Designing a minibinder against an endonuclease VII domain-containing protein

The target is an endonuclease VII domain-containing protein from Actinomycetota.

Target sequence: MEPDNRVRCPSCGEHKRAEDFVRNRATKTGRGAYCKPCHNRIGRANREKHHGSTRAFWLKRRYGVEAVQVEWMILRQGGLCAVCGRRPAVHVDHDHGTGLVRGILCFNCNRGLGKLREDPGLMRAAIGYLEGTI

Starting binder sequence: MKSLQERAEEMARRLIEVFSGSEGKLTEKTLEELVKIVKEYEPDADEELIREVFRRAAEEVPPEGDDYAARFIARAMKLLGEAKKQ

Structure prediction before any mutation:
Amino acid sequence: MEPDNRVRCPSCGEHKRAEDFVRNRATKTGRGAYCKPCHNRIGRANREKHHGSTRAFWLKRRYGVEAVQVEWMILRQGGLCAVCGRRPAVHVDHDHGTGLVRGILCFNCNRGLGKLREDPGLMRAAIGYLEGTI
Amino acid sequence: MKSLQERAEEMARRLIEVFSGSEGKLTEKTLEELVKIVKEYEPDADEELIREVFRRAAEEVPPEGDDYAARFIARAMKLLGEAKKQ
Repeated sequence: MEPDNRVRCPSCGEHKRAEDFVRNRATKTGRGAYCKPCHNRIGRANREKHHGSTRAFWLKRRYGVEAVQVEWMILRQGGLCAVCGRRPAVHVDHDHGTGLVRGILCFNCNRGLGKLREDPGLMRAAIGYLEGTI
Repeated sequence: MKSLQERAEEMARRLIEVFSGSEGKLTEKTLEELVKIVKEYEPDADEELIREVFRRAAEEVPPEGDDYAARFIARAMKLLGEAKKQ
């Protein structure tokens, strides 16, 4: 049977009804690129390839979006560490509360923030110590 | 009002969705849509430079895998950043 309003799935090449595609409200049509069977098959294969972990698959897709965020933020930082402004921006720093990329740091500043537990109070205390006020 | 972090994620998602919607083909129509989005977030960027980096990214990034759109856009952004430093 040839249903009306068929759309071609780019994965399998078959023409299918709009209802056979995953929903994606971000697109003009409200549909994703792939029909549901191909979407599920690709997702299954990716999970099995990465030892069957759904979390690993999810993280891989999230890192794809993150890669674009990272490159644009490096551009905005002039290629330099967001903290020191002197060494290359190479390590991704995340906002713990939102999970979003906060900035791109050099190796030293990234480790330094971690060693001080990203705690401004501790960092303020360290400044006071070095300056002789405590 | 949106933070730089939120704007970065927003821009990334919009660029990836546009390119994915064209089945990963850099048609002239898709290229102009990508340029328009980049200009919203980089209003001072030269439009011809933006076009050039997307065209270069299309030549440099293998069109393989379910993450191709993200890799393509990320490469274009890297090229744009490198070009602006000169």

All structures and effects described here come from computation, and none has been measured in the laboratory.

The first mutant changes the binder's Glu17 to Tyr and Ile73 to Glu, and predicted binding is much weaker. Glu17 had hydrogen-bonded to the target's Asn24, while Ile73, in helix 4, lay against the target's Val68. The mutant cannot be placed reliably, perhaps because a charged carboxylate is a poor partner for valine. The starting design remains the incumbent, the best so far.

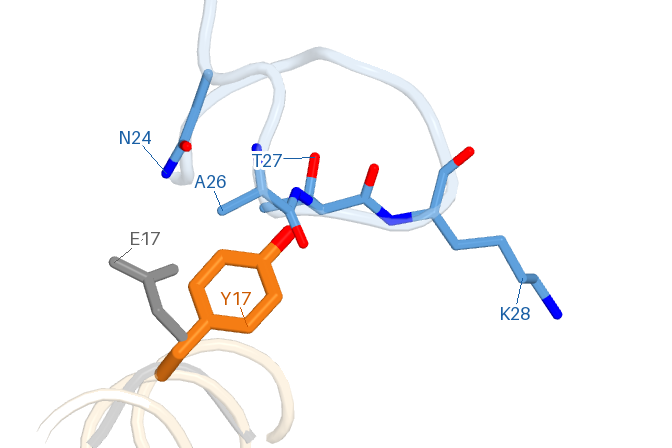
Glu17 to Tyr, overlaid on the earlier pose near target Asn24 and Thr27, with the old side chain gray, the new one orange and target residues blue. Throughout, dashed lines are the polar contacts of just the one model drawn; the discussion ignores those that don't recur across predictions.

With Gln5 to Gly and Lys78 to Arg, the predicted effect is positive. In helix 1, Gln5 rested on the target's Leu100 and Arg102, whereas glycine only grazes the surface. Arg78 keeps lysine's contact with the target's Glu71 and adds a salt bridge. Helix 1 also gains contacts with the target's Trp58 and Arg76, so losing the side chain may let it settle differently. Both replacements enter the incumbent.

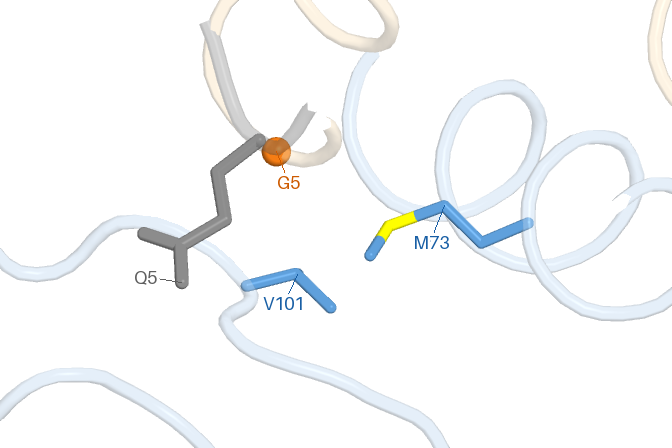
Gln5 to Gly beside target Met73 and Val101, with the old binder overlaid on the new pose.

Changing Ala12 to Gly and Arg78 to Asn makes predicted binding much weaker. Glycine lacks the methyl group that met the target's Val68, and it tends to destabilize helices. Asn78 hydrogen-bonds to the target's Glu71 but, being neutral, cannot form the salt bridge. Helix 1 also loses contacts with the target's Trp58.

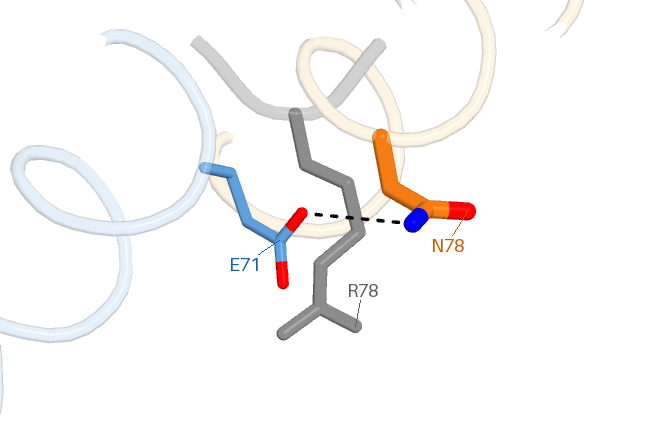
Arg78 to Asn beside target Glu71.

Next come Gly5 to Gln and Ala74 to Val, whose predicted effect is negative. Gln5 regains the target's Leu100 and Arg102, and Val74 in helix 4 adds the target's Glu71 to its neighbors Ala67 and Val68. However, binder Arg13 and Ile16 leave the target's Trp58. Extra local contact may come at the expense of fit farther away.

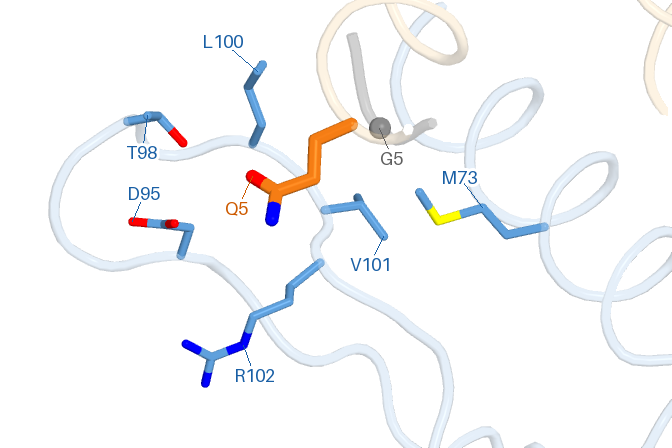
Gly5 to Gln near target Met73, Leu100 and Arg102.

Replacing Ala8 with Gln and Glu9 with Asn gives much weaker predicted binding. Ala8 nestled among the target's Gln69, Trp72 and Met73, and Glu9 lay along the target's Leu100. No dependable complex emerges, though a plausible reading is that glutamine is too long for the space alanine occupied.

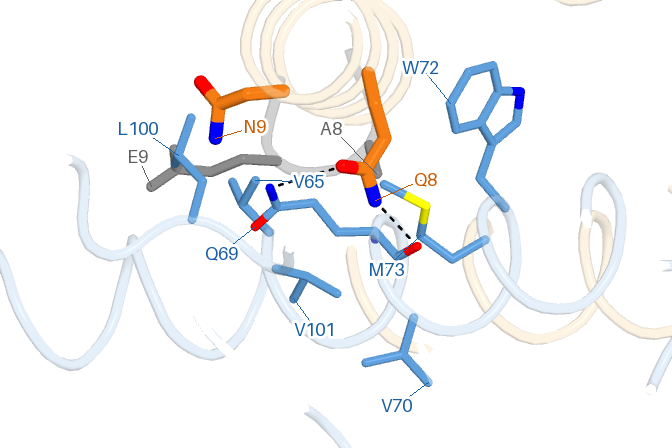
Ala8 to Gln and Glu9 to Asn near target Gln69, Trp72, Met73 and Leu100.

For Ala12 to Tyr with Glu42 to Asp, the predicted effect is strongly negative, and the binder's position becomes uncertain. A tyrosine ring may not fit where Ala12 met the target's Val68. Glu42, in a loop, made a hydrogen bond to the target's Trp72 and a salt bridge to its Arg76. Aspartate keeps the charge but may lack the reach.

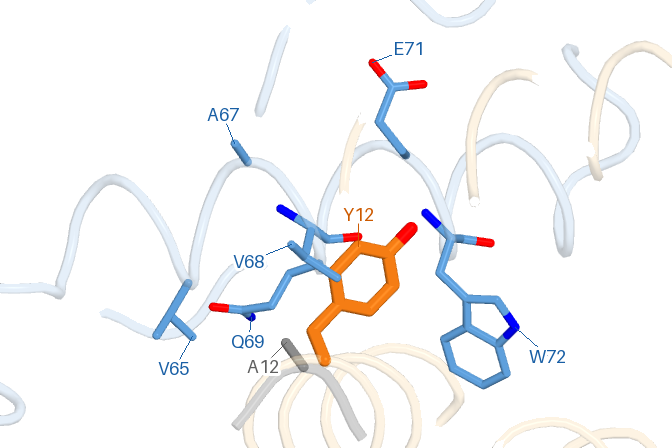
Ala12 to Tyr, overlaid on the earlier pose near target Val65, Val68 and Gln69.

Predicted binding is weaker with Gly5 to Phe and Arg13 to Met. The new ring spreads over the target's Met73, Leu100, Val101 and Arg102, while Met13 keeps the target's Val65 but loses Trp58. Arginine's long side chain can lie along an aromatic ring, and that loss may outweigh whatever phenylalanine adds.

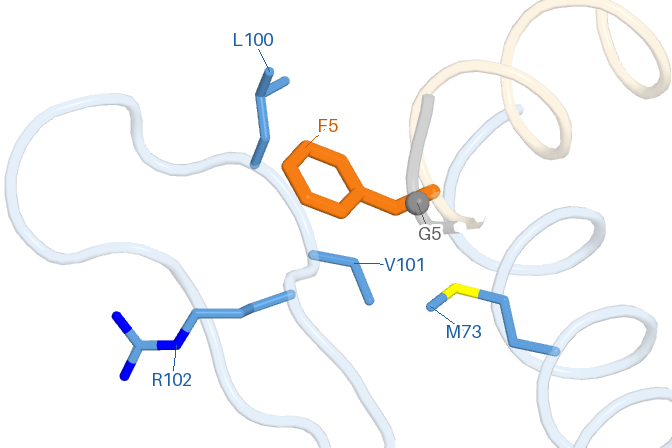
Gly5 to Phe near target Met73, Leu100, Val101 and Arg102.

The mutant with Ala8 to Asn and Glu42 to Met also has a negative predicted effect. Asn8 gains a hydrogen bond to the target's Trp72 but leaves Gln69. Met42 touches the target's Trp72 and Leu75, yet cannot reproduce glutamate's polar interactions, and binder Leu4 loses Trp72. The new hydrogen bond apparently does not make up for these losses.

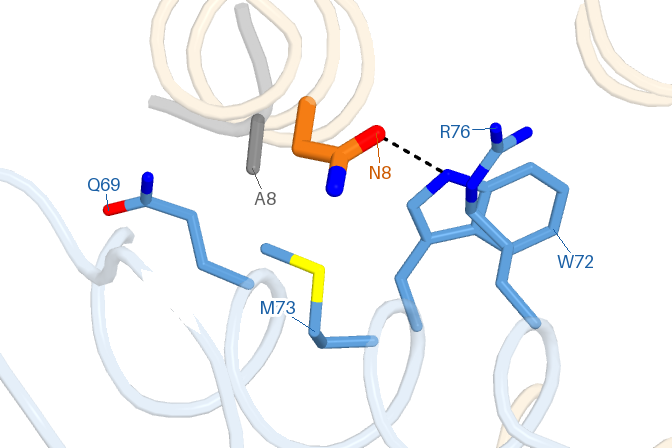
Ala8 to Asn near target Gln69, Trp72 and Met73.

Ala8 to Leu and Leu80 to Tyr together leave predicted binding far weaker. Leu8 retains the target's Trp72 and Met73 but not Gln69, while Tyr80 reaches the target's Trp72 as well as Leu75. The binder shifts, and its Leu4 and Arg13 lose contacts. Two enlarged side chains around the same tryptophan may be prying it out of position.

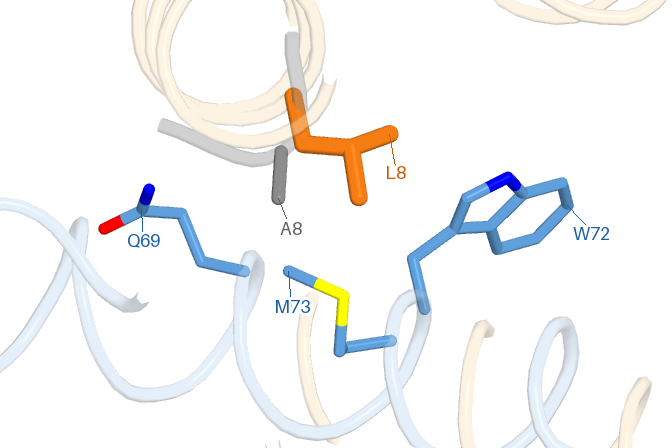
Ala8 to Leu near target Gln69, Trp72 and Met73.

When Glu42 changes to Arg and Ala74 to Leu, the predicted effect is strongly negative. There is no trustworthy arrangement to inspect, but the old contacts suggest two problems. Arginine brings a positive charge toward the target's Arg76, and leucine needs more room than Ala74 did against the target's Ala67 and Val68.

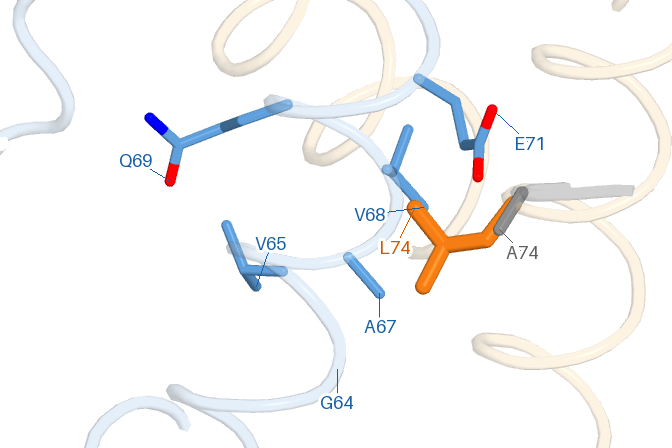
Ala74 to Leu, overlaid on the earlier pose near target Ala67, Val68 and Glu71.

Ala74 to Phe with Lys85 to Leu likewise makes predicted binding much weaker, with no reliable placement. Lys85 only brushed the target's Gly78 and Gly79, so suspicion falls mainly on the ring at position 74, where helix 4 runs close to the target.

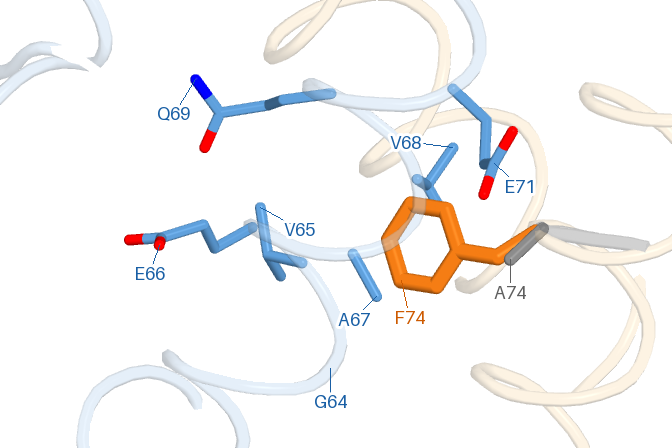
Ala74 to Phe, overlaid on the earlier pose near target Ala67, Val68 and Glu71.

The pair Leu4 to Met and Ala12 to Leu has a large negative predicted effect and leaves the docking unresolved. Leu4 sat against the target's Trp72, Met73 and Arg76, and methionine is a fairly conservative substitute. Crowding of the target's Val68 by Leu12 seems the likelier cause, echoing the tyrosine mutant at that position.

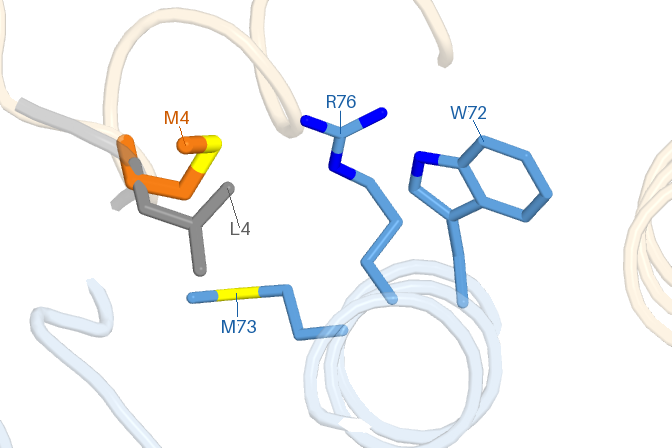
Leu4 to Met near target Trp72, Met73 and Arg76.

With Arg55 to Ser and Met77 to Leu, predicted binding is stronger. Position 55, in helix 3, has no consistent contact with the target either way. Leu77 keeps the target's Trp72 but lets go of Glu71. Binder Glu42 gains the target's Leu75 while losing its salt bridge to Arg76, which binder Arg7 now approaches despite their like charges. These contacts do not explain the gain. Both replacements join the incumbent.

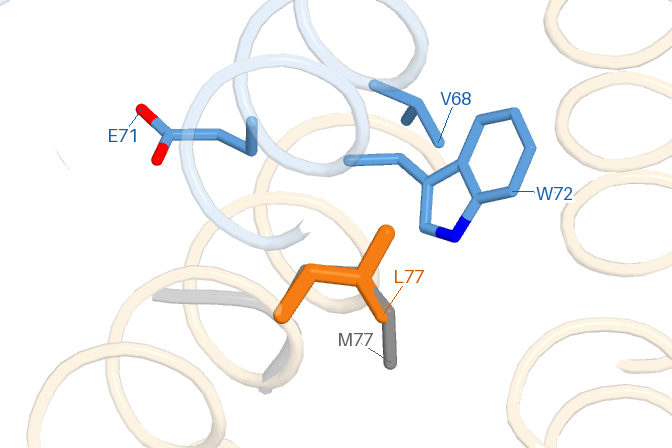
Met77 to Leu near target Val68, Glu71 and Trp72.

Changing Glu42 to Met and Arg78 to Glu has a strongly negative predicted effect, and no credible complex forms in the model. Methionine cannot keep the hydrogen bond to the target's Trp72, and Glu78 would face the target's Glu71 with the same charge. The earlier Met42 mutant still docked, which hints that the charge reversal does additional harm.

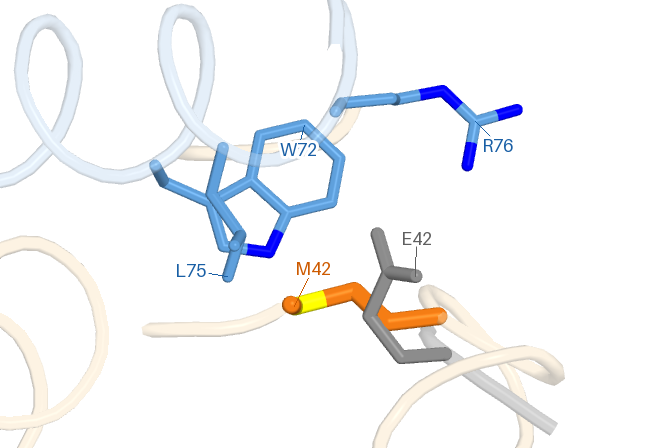
Glu42 to Met near target Trp72, Leu75 and Arg76.

Ile16 to Leu and Glu23 to Gly leave predicted binding essentially unchanged. Leu16 keeps the target's Val65 and Val68 but loses Trp58, as do binder Arg13 and Glu17. New contacts earlier in helix 1, including a backbone hydrogen bond from Gly5 to the target's Gln69, may compensate. Loop position 23 makes no regular contact, and the incumbent stays as it is.

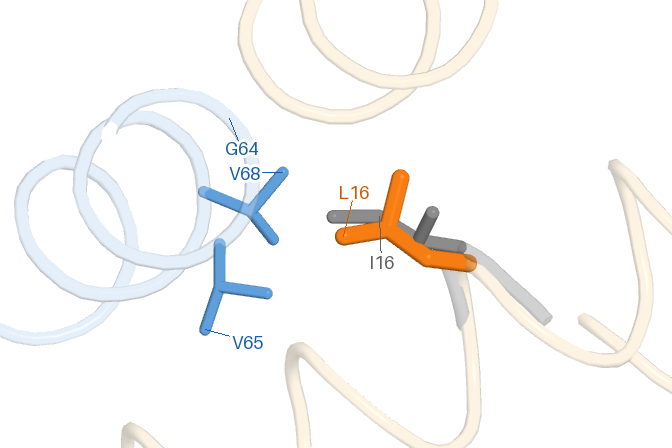
Ile16 to Leu near target Val65 and Val68, with the old binder overlaid on the new pose.

Combining Gly5 to Phe with Ala74 to Leu gives far weaker predicted binding and no well-defined placement. Gly5 only skimmed the target, and Ala74 sat against its Val68. Phe5 allowed docking in an earlier mutant, whereas neither Leu74 mutant docks reliably, which again suggests crowding at position 74.

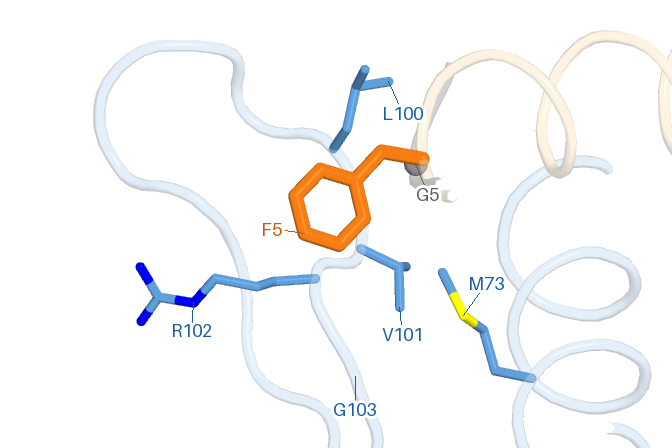
Gly5 to Phe, overlaid on the earlier pose near target Met73, Leu100 and Arg102.

For Ser20 to Ile with Glu23 to Gly, the predicted effect is positive. Ser20 had no lasting contact, but isoleucine reaches the target's Phe57 and Arg61, extending the interface along helix 1. Gly23 stays out of contact and was part of a neutral mutant before, so Ile20 is the likelier contributor. Both replacements are kept.

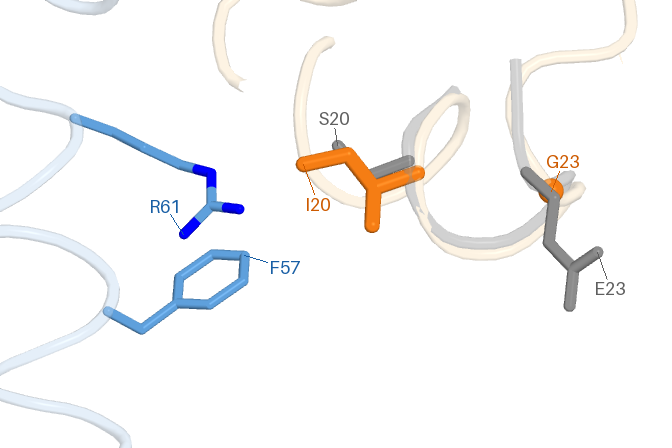
Ser20 to Ile and Glu23 to Gly, with target Phe57 and Arg61.

This incumbent is the best design overall, with a confidently modelled interface and much stronger predicted binding than the start. It carries Gln5 to Gly, Ser20 to Ile, Glu23 to Gly, Arg55 to Ser, Met77 to Leu and Lys78 to Arg.

Final binder sequence: MKSLGERAEEMARRLIEVFIGSGGKLTEKTLEELVKIVKEYEPDADEELIREVFSRAAEEVPPEGDDYAARFIARALRLLGEAKKQ

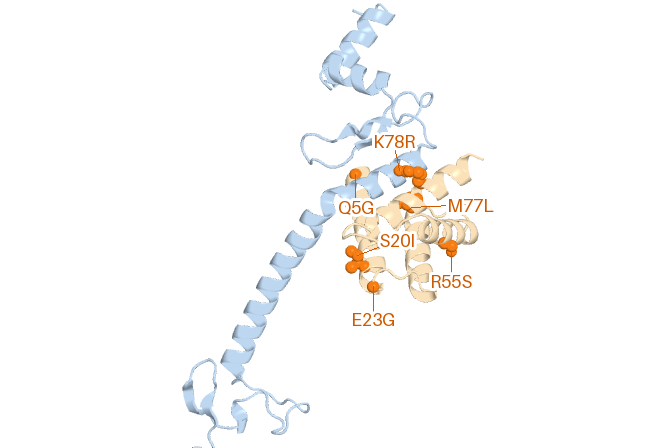
The whole final complex, with the target pale blue, the binder pale orange and side chains that differ from the start as orange spheres.

The predictions favor a binder whose helices 1 and 4 lie closely along the target's helical surface around Val68 and Trp72. Binder Leu4, Met11, Tyr41 and Leu77 surround that tryptophan, Glu42 hydrogen-bonds to it, and Ile73 and Leu80 cover the target's Val68 and Leu75. Alanine is favored at binder positions 8, 12 and 74, and glycine at 5. Positive charge at position 78 suits the target's Glu71, and binder Asp66 pairs with its Lys60. Farther along helix 1, Arg13 and hydrophobic residues at 16 and 20 cover the target's Phe57, Trp58, Arg61 and Val65.

The predictions disfavor enlarging the three alanines, reducing Ala12 to glycine, replacing Glu42, or putting a neutral or acidic residue at 78. Because every mutant carries two replacements, these preferences are inferences, and they are firmest where several mutants agree.